# A nanobody on the strands and helices of a HEAT repeat protein

The surface this nanobody covers spans a group of strands, the N-terminal loop and a helical patch of its target, a HEAT repeat domain-containing protein from Actinomycetes.

Target sequence: MPDYFASRKLLLELQSHESEVAVVADKLGWGLLGVLQENPAGLDPYEVIWGKSAALTLHYREDFLTKSPCAFVTGADERQVHTAARLVEARLKPATLDDLLEAADALRHIPADFALAVLRLGLGSPESFDERFATRIAEAAEHPQEEMRKAAAWATSYMIWTQFIQLLDQLAEHDPSDDVRRVARNILNAYLADSAS

Starting nanobody: QVQLQESGGGLVQPGGSLRLSCAASGLSRRPIFSSWYRQAPGKERELVATTYPGTAGTQYADSVKGRFTISRDNAKNTVSLQMNSLKPEDTAVYYCNLHGYSLNFIRNYWGQGTQVTVSS

The predicted pose of the binder on its target:
């Protein structure tokens, strides 16, 4: 069956996040298709969708875990997705991949800020496996504080890189924290369910 | 594991009606949008209808407007396509498509397809 492609999530750093994405949609000639209201019970984020059809859409999402506004493109044609995503990125001027890596590095010694930076590495990670991102997430997964290891586990939930299966298995089976084990197990189960399809 | 199962296809005479259903199982979160596609022999798969959440918006291919109606039952995780005034040109395999979350990433799911044949 044909695949559906998604660009990386562009983390928006400026004010008026949703309205700026709406302006980009308008410039592309893409109308509003739908609005998903936040649903905390299901961990469902607020999301707005523009496009001419389901075949190529621009999304604005307020990520539930990080509260970070982001934008991304999905569609049935990989080339169209990448082309549109580059246009969107050029207009929105989001956090770059280097910005996300540098923020994690700069905040390494400030636990609450570092946890958020690690989650944002997950959220804003590139589509394909990137060792720079994986190394920092793996480092956080070995942190002495459980909140950091839990953030590292959650960071792997934003993409499925099979390289994280061993890390998730280690956390799920051996981490001293019940919370970290539970989170890692849930994410690992979702990884394995996805790969079985 | 998310699975989509289409039903309701079959052989029908021109001018007749069919109702397709797509039941989703294994969903952990609500879907973002759902669509029906069709593919006739020797042709590219084409988008037929989409339902978007929240505003209950729908879209249709020009070739089916006024004849087909997509609907969603969120309580049953079911998407349906009511097809009226069927024509031989509607003959195709119809596929259910669901765009939804797996944890915090978006996944696209497809059914196996159900055959619709419009012929005398």

All structures and effects here are computed predictions, with no experimental confirmation. Residues are numbered sequentially along each chain, not by an antibody scheme. Each mutant is built on and compared with the reference, the best design so far. Mutations are always in the binder, mostly in its binding loops, CDR1 to CDR3.

## CDR2 and the target's strands

Q: What happens on changing Tyr52 to His in CDR2?

A: Predicted affinity decreases sharply. Tyr52 rests against target Leu33 and hydrogen-bonds to the backbone of target Ala54. Histidine keeps only the Leu33 contact, and its smaller, more polar ring may suit this nonpolar spot poorly.

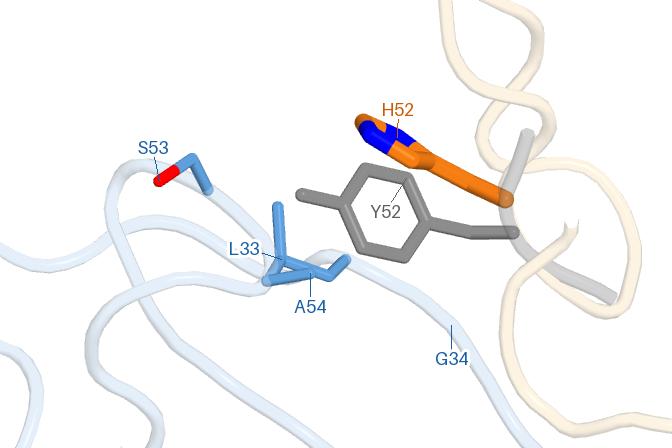
Tyr52 to His near target Leu33 and Ala54, with the old side chain gray, the new one orange and target residues blue. Dashes in these pictures mark polar contacts in a single prediction; the text goes by what most predictions agree on, which may be fewer bonds.

Q: What about Pro53 to Glu in CDR2, together with Asn108 to Val in CDR3?

A: The pair is computed to be unfavorable. Position 53 still meets target Leu36, and position 108 still meets target Tyr4. A charge beside leucine could be costly, but the two effects cannot be separated.

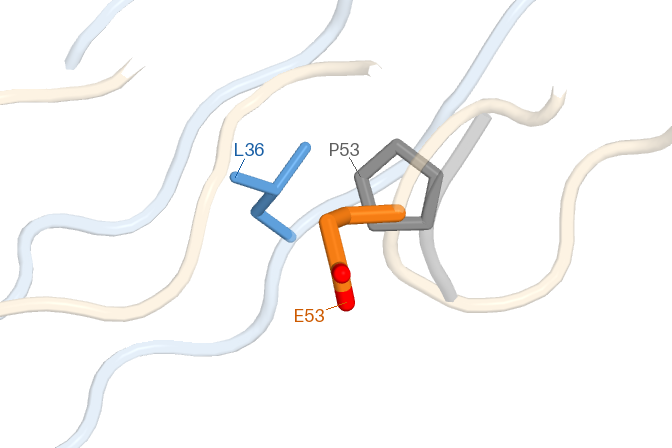
Pro53 to Glu beside target Leu36.

Q: How does Tyr52 to Asn fare?

A: This mutant is predicted to bind worse. Asparagine touches target Leu33 but lacks the bond to Ala54, and binder Arg30 loses target Leu36, Gln37 and Asp44. Again, a small polar group seems a poor substitute for the large ring.

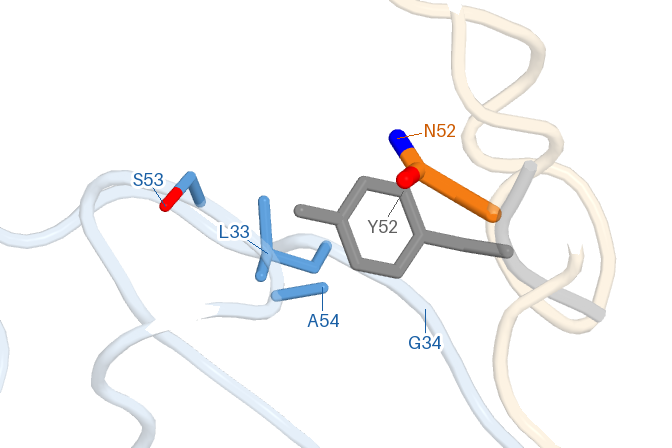
Tyr52 to Asn near target Leu33 and Ala54.

## Around target Tyr4 and Ala54

Q: What follows from His99 to Ile in CDR3?

A: Predicted affinity increases, and this mutant becomes the reference. Both side chains lie against target Tyr4, but a nonpolar one plausibly suits that ring better. Binder Ile106 also shifts from target Phe72 to Tyr4 and Thr74.

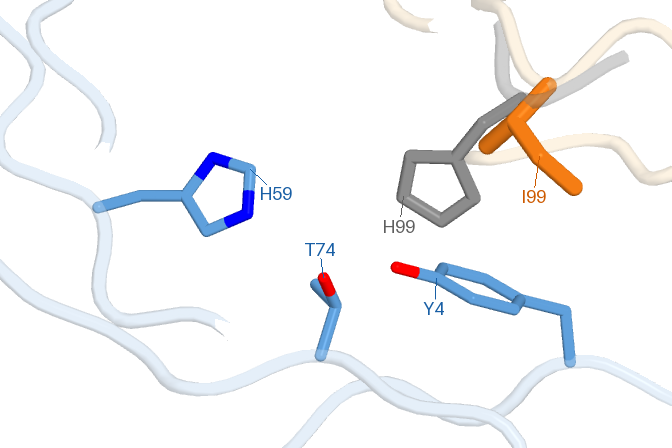
His99 to Ile with target Tyr4, His59 and Thr74.

Q: Suppose we combine Phe33 to Leu in CDR1 with Gln59 to Phe in CDR2?

A: The modelled interaction gets much weaker. Phe33 reaches target Tyr4, Ile49, Ala54 and Thr57, whereas leucine only grazes Ala54. Phe59 cannot reproduce glutamine's hydrogen bond to the backbone of target Lys52, and binder Tyr52 loses its bond too. This mutant alone cannot apportion the cost.

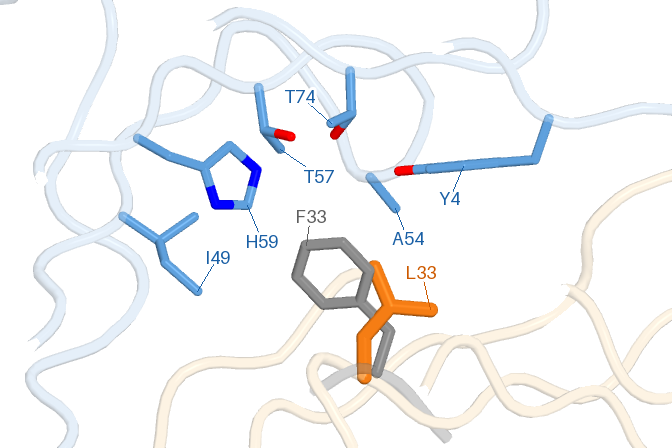
Phe33 to Leu among target Tyr4, Ile49, Ala54 and Thr57.

Q: What does Tyr52 to Phe do?

A: It is predicted to be neutral, and tyrosine stays. Phenylalanine still lies against target Leu33 and Ala54, though the hydrogen bond is gone. Taken with histidine and asparagine, this suggests that the large, mostly nonpolar ring matters more than the bond.

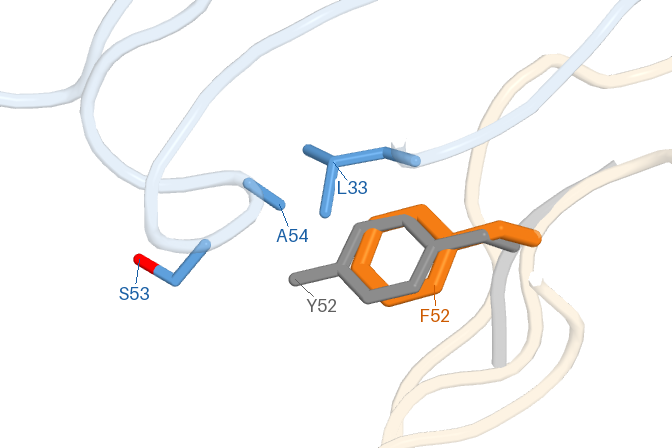
Tyr52 to Phe with target Leu33, Ser53 and Ala54.

Q: And Asn108 to Ser, in CDR3?

A: The mutation is predicted to be beneficial and joins Ile99 in the reference. Asparagine bonds to the backbone of target Pro2 and contacts Tyr4, while serine merely brushes Pro2, Asp3 and Tyr4. Those losses do not explain the gain. A smaller residue may let the loop settle, since binder Ile106 trades target Thr74 for Phe5.

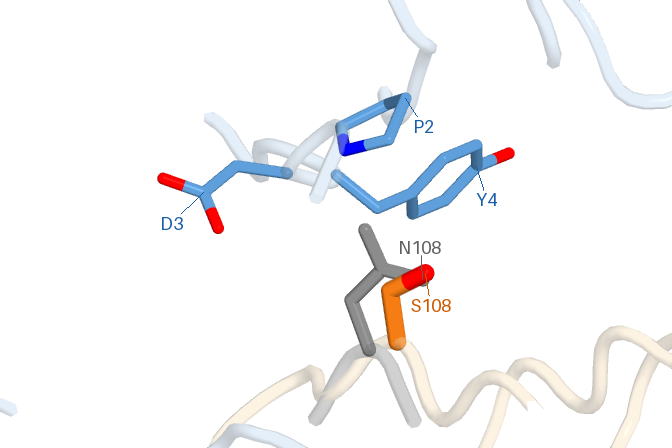
Asn108 to Ser beside target Pro2, Asp3 and Tyr4.

Q: How about Ala56 to Val in CDR2 with Ile106 to Phe in CDR3?

A: Predicted affinity decreases. Val56 adds target Leu32 to alanine's contact with Leu33. Phe106 keeps target Tyr4 but exchanges Phe5 and Ala6 for Thr74. The ring may fit the N-terminal loop less well, although either mutation could be responsible.

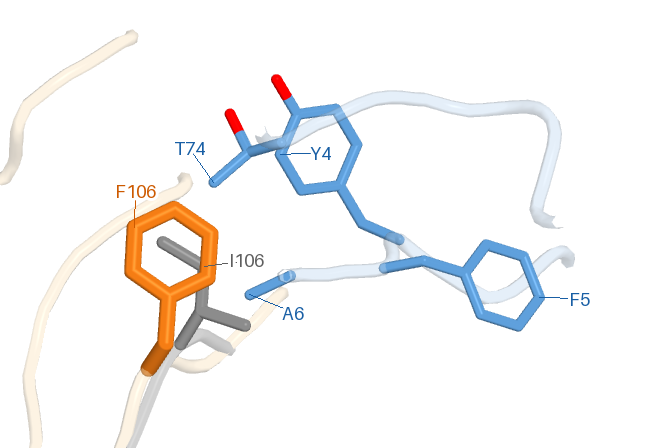
Ile106 to Phe with target Tyr4, Phe5, Ala6 and Thr74.

Q: What is the effect of Ile99 to Val?

A: The modelled interaction gets weaker. Valine still touches target Tyr4, but binder Ile106 leaves target Phe5 and Ala6 for Phe72. Being nonpolar is apparently not enough here, and isoleucine's extra carbon may help fill the space.

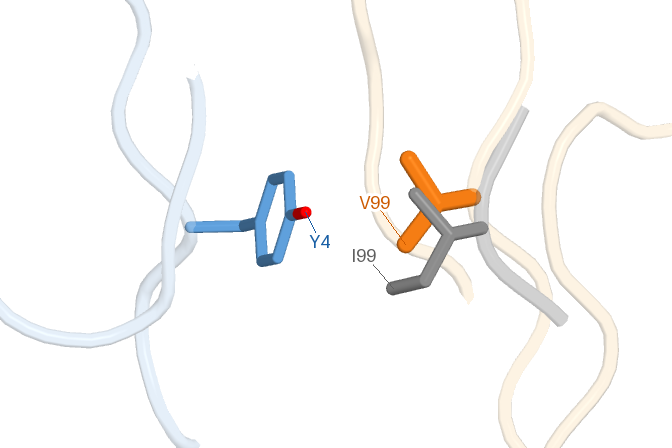
Ile99 to Val beside target Tyr4.

## CDR1 and CDR3 across the site

Q: What comes of Ser34 to Ala in CDR1 plus Phe105 to Trp in CDR3?

A: Together they are predicted to be neutral, and neither is kept. Position 34 has no lasting target contact either way. Tryptophan retains target Met159, Ile160, Ala190 and Tyr191 while losing Ser157 and Tyr158, so this largely hydrophobic patch seems to accept either ring.

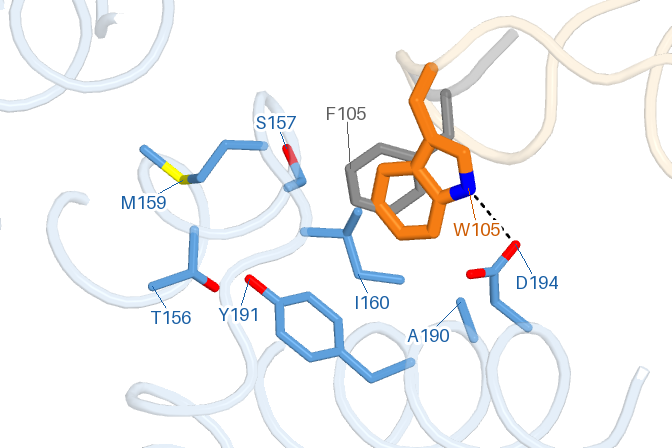
Phe105 to Trp among target Met159, Ile160, Ala190 and Tyr191.

Q: What does Phe33 to Leu do on its own?

A: It is predicted to be strongly deleterious. Leucine holds on to target Ala54 but loses Tyr4, Ile49 and Thr57. The aromatic ring appears to bridge the strands and the N-terminal loop in a way leucine cannot. This mutation could thus account for the earlier result with Phe59.

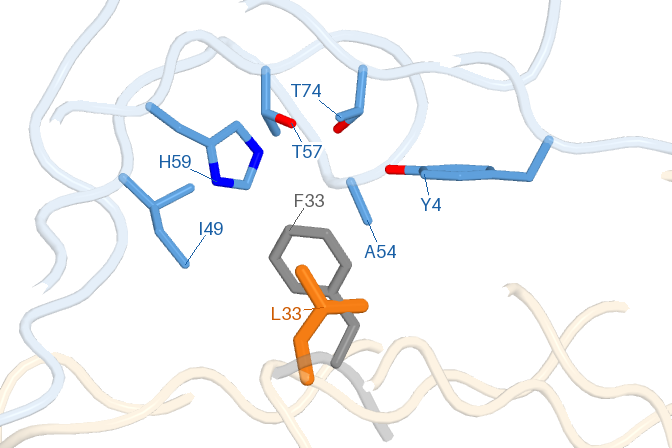
Phe33 to Leu with target Tyr4, Ile49, Ala54 and Thr57.

Q: And Phe33 to Ile, paired with Ser108 to Pro?

A: The mutant is predicted to bind worse. Ile33 makes only glancing contact with target Ala54 and Thr57, while Pro108 sits more firmly against target Tyr4 than serine does. This fits a need for the ring at 33, though proline's share is unknown.

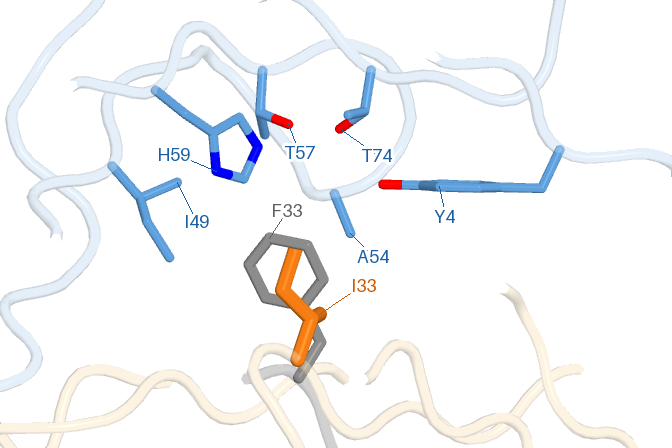
Phe33 to Ile among target Tyr4, Ile49, Ala54 and Thr57.

Q: How does the design respond to Asn104 to Arg in CDR3?

A: The change is computed to be unfavorable. Arginine keeps the contact with target Tyr158 but loses asparagine's hydrogen bond to Ser157. A short polar side chain probably matches that partner better than a long, charged one.

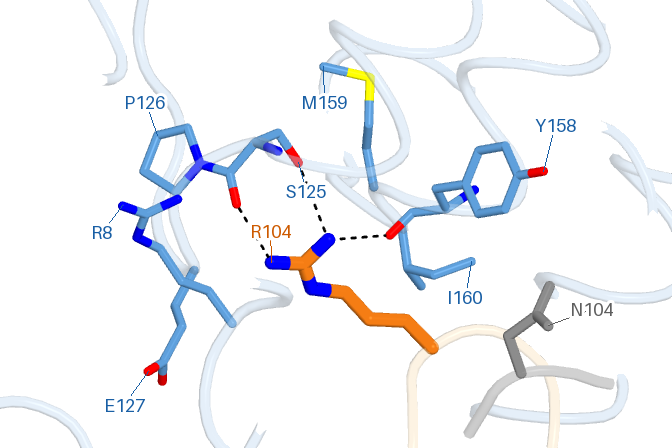
Asn104 to Arg near target Tyr158, Met159 and Ile160, with the old binder laid onto the new pose.

## The outer strands and the helices

Q: What if we change Pro53 to Gly in CDR2?

A: Predicted affinity decreases. Proline leans on target Leu36, whereas glycine makes no consistent contact. Removing the ring takes away nonpolar surface and may also loosen the loop.

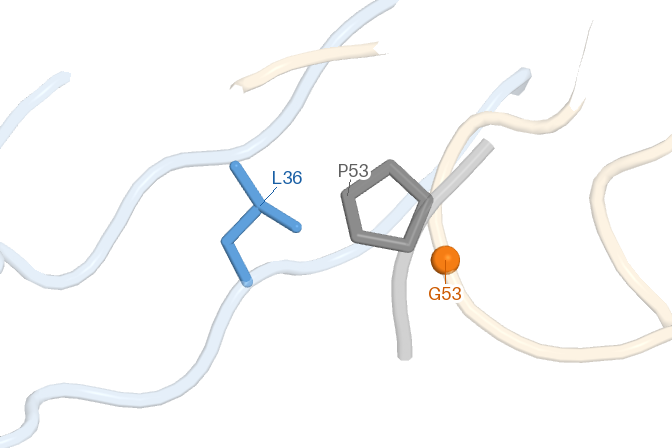
Pro53 to Gly beside target Leu36.

Q: Where does Leu103 to Tyr, in CDR3, lead?

A: Predicted affinity is essentially unchanged, so leucine remains. Tyrosine keeps target Ala190 and swaps Ile187 for Trp154 and Asn186, while binder Phe105 loses Ala190. Gains and losses on these helices may simply cancel.

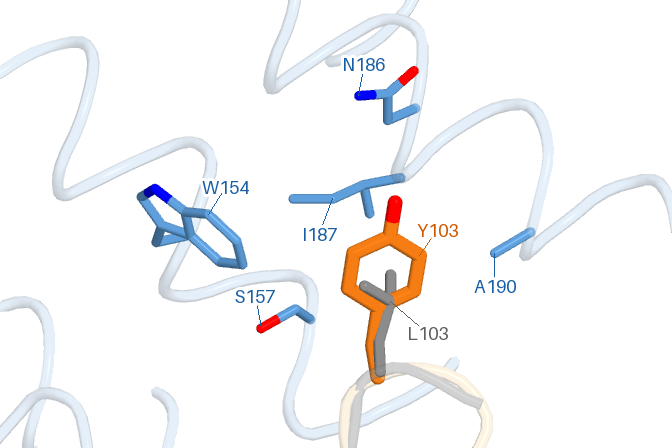
Leu103 to Tyr with target Trp154, Asn186, Ile187 and Ala190.

Q: What results from Ile32 to Leu in CDR1 with Gly57 to Val in CDR2?

A: The modelled interaction gets stronger, and both mutations enter the reference. Position 32 moves from target Leu36 to Ile49 and His59, and Val57 reaches target Leu33, which glycine did not. Binder Pro53 and Thr55 also gain hydrogen bonds to the backbones of target Val35 and Leu33, respectively. CDR2 seems better seated along the strand, but neither mutation can be credited alone.

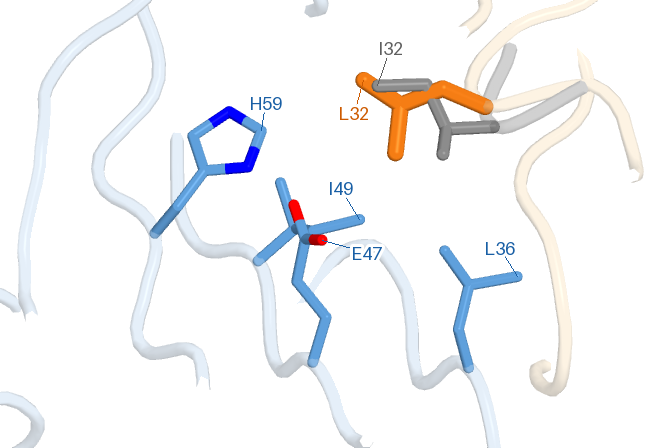
Ile32 to Leu with target Leu36, Ile49 and His59.

Q: What happens with Arg30 to Ser in CDR1?

A: It is predicted to be neutral, and arginine is retained. Serine gives up the bond to the backbone of target Gln37 and only skims Leu36. Binder Arg29 gains a bond to the backbone of target Pro45, which may compensate.

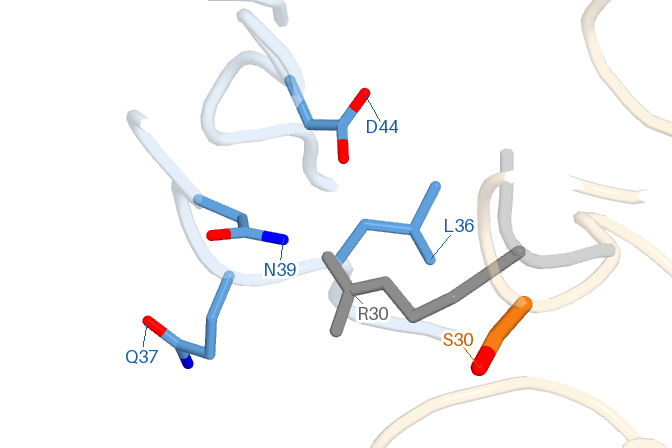
Arg30 to Ser near target Leu36, Gln37 and Asp44.

Q: What about Gly54 to Ala in CDR2?

A: This mutant is predicted to bind worse. Glycine lightly touches target Val35, while alanine meets Gly34. Binder Pro53 loses target Gly34 and its backbone bond to Val35, and binder Val57 leaves target Leu33. Even a methyl group seems to disturb the loop's close approach to the strand.

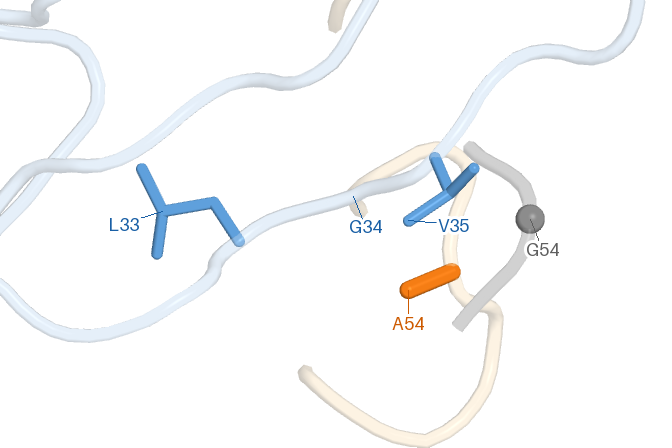
Gly54 to Ala against target Leu33, Gly34 and Val35.

## The whole interface

The best design carries Ile32 to Leu, Gly57 to Val, His99 to Ile and Asn108 to Ser. It is predicted to bind far better than the starting nanobody, and its interface is modelled with confidence.

Final sequence: QVQLQESGGGLVQPGGSLRLSCAASGLSRRPLFSSWYRQAPGKERELVATTYPGTAVTQYADSVKGRFTISRDNAKNTVSLQMNSLKPEDTAVYYCNLIGYSLNFIRSYWGQGTQVTVSS

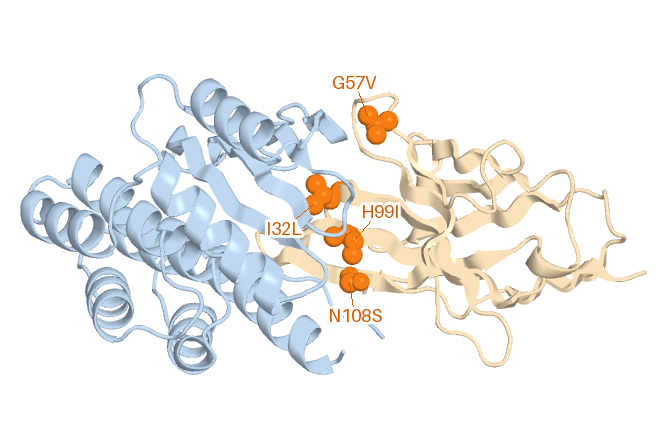
The final complex, with the target pale blue, the binder pale orange and side chains that differ from the start as orange spheres.

On the target's strands, the predictions favor large, mostly nonpolar rings: binder Phe33 spanning target Tyr4, Ile49, Ala54 and Thr57, and Tyr or Phe at 52 against target Leu33. They also favor Pro53 and Gly54, which appear to keep CDR2 close enough for backbone hydrogen bonding, and Leu32 and Val57 as a pair.

At the target's N-terminal loop, the predicted preference is for isoleucine at binder position 99 against Tyr4, with a small serine at 108. By the helices, it is for binder Asn104 bonding to target Ser157, while 103 and 105 seem to allow some choice among bulky hydrophobic residues. The polar links from binder Tyr101 to target Glu47 and Arg61, and from binder Arg107 to target Asp194, persist but are untested.

The predictions argue against leucine at 33, smaller polar residues at 52, glycine at 53, alanine at 54, histidine or valine at 99 and arginine at 104.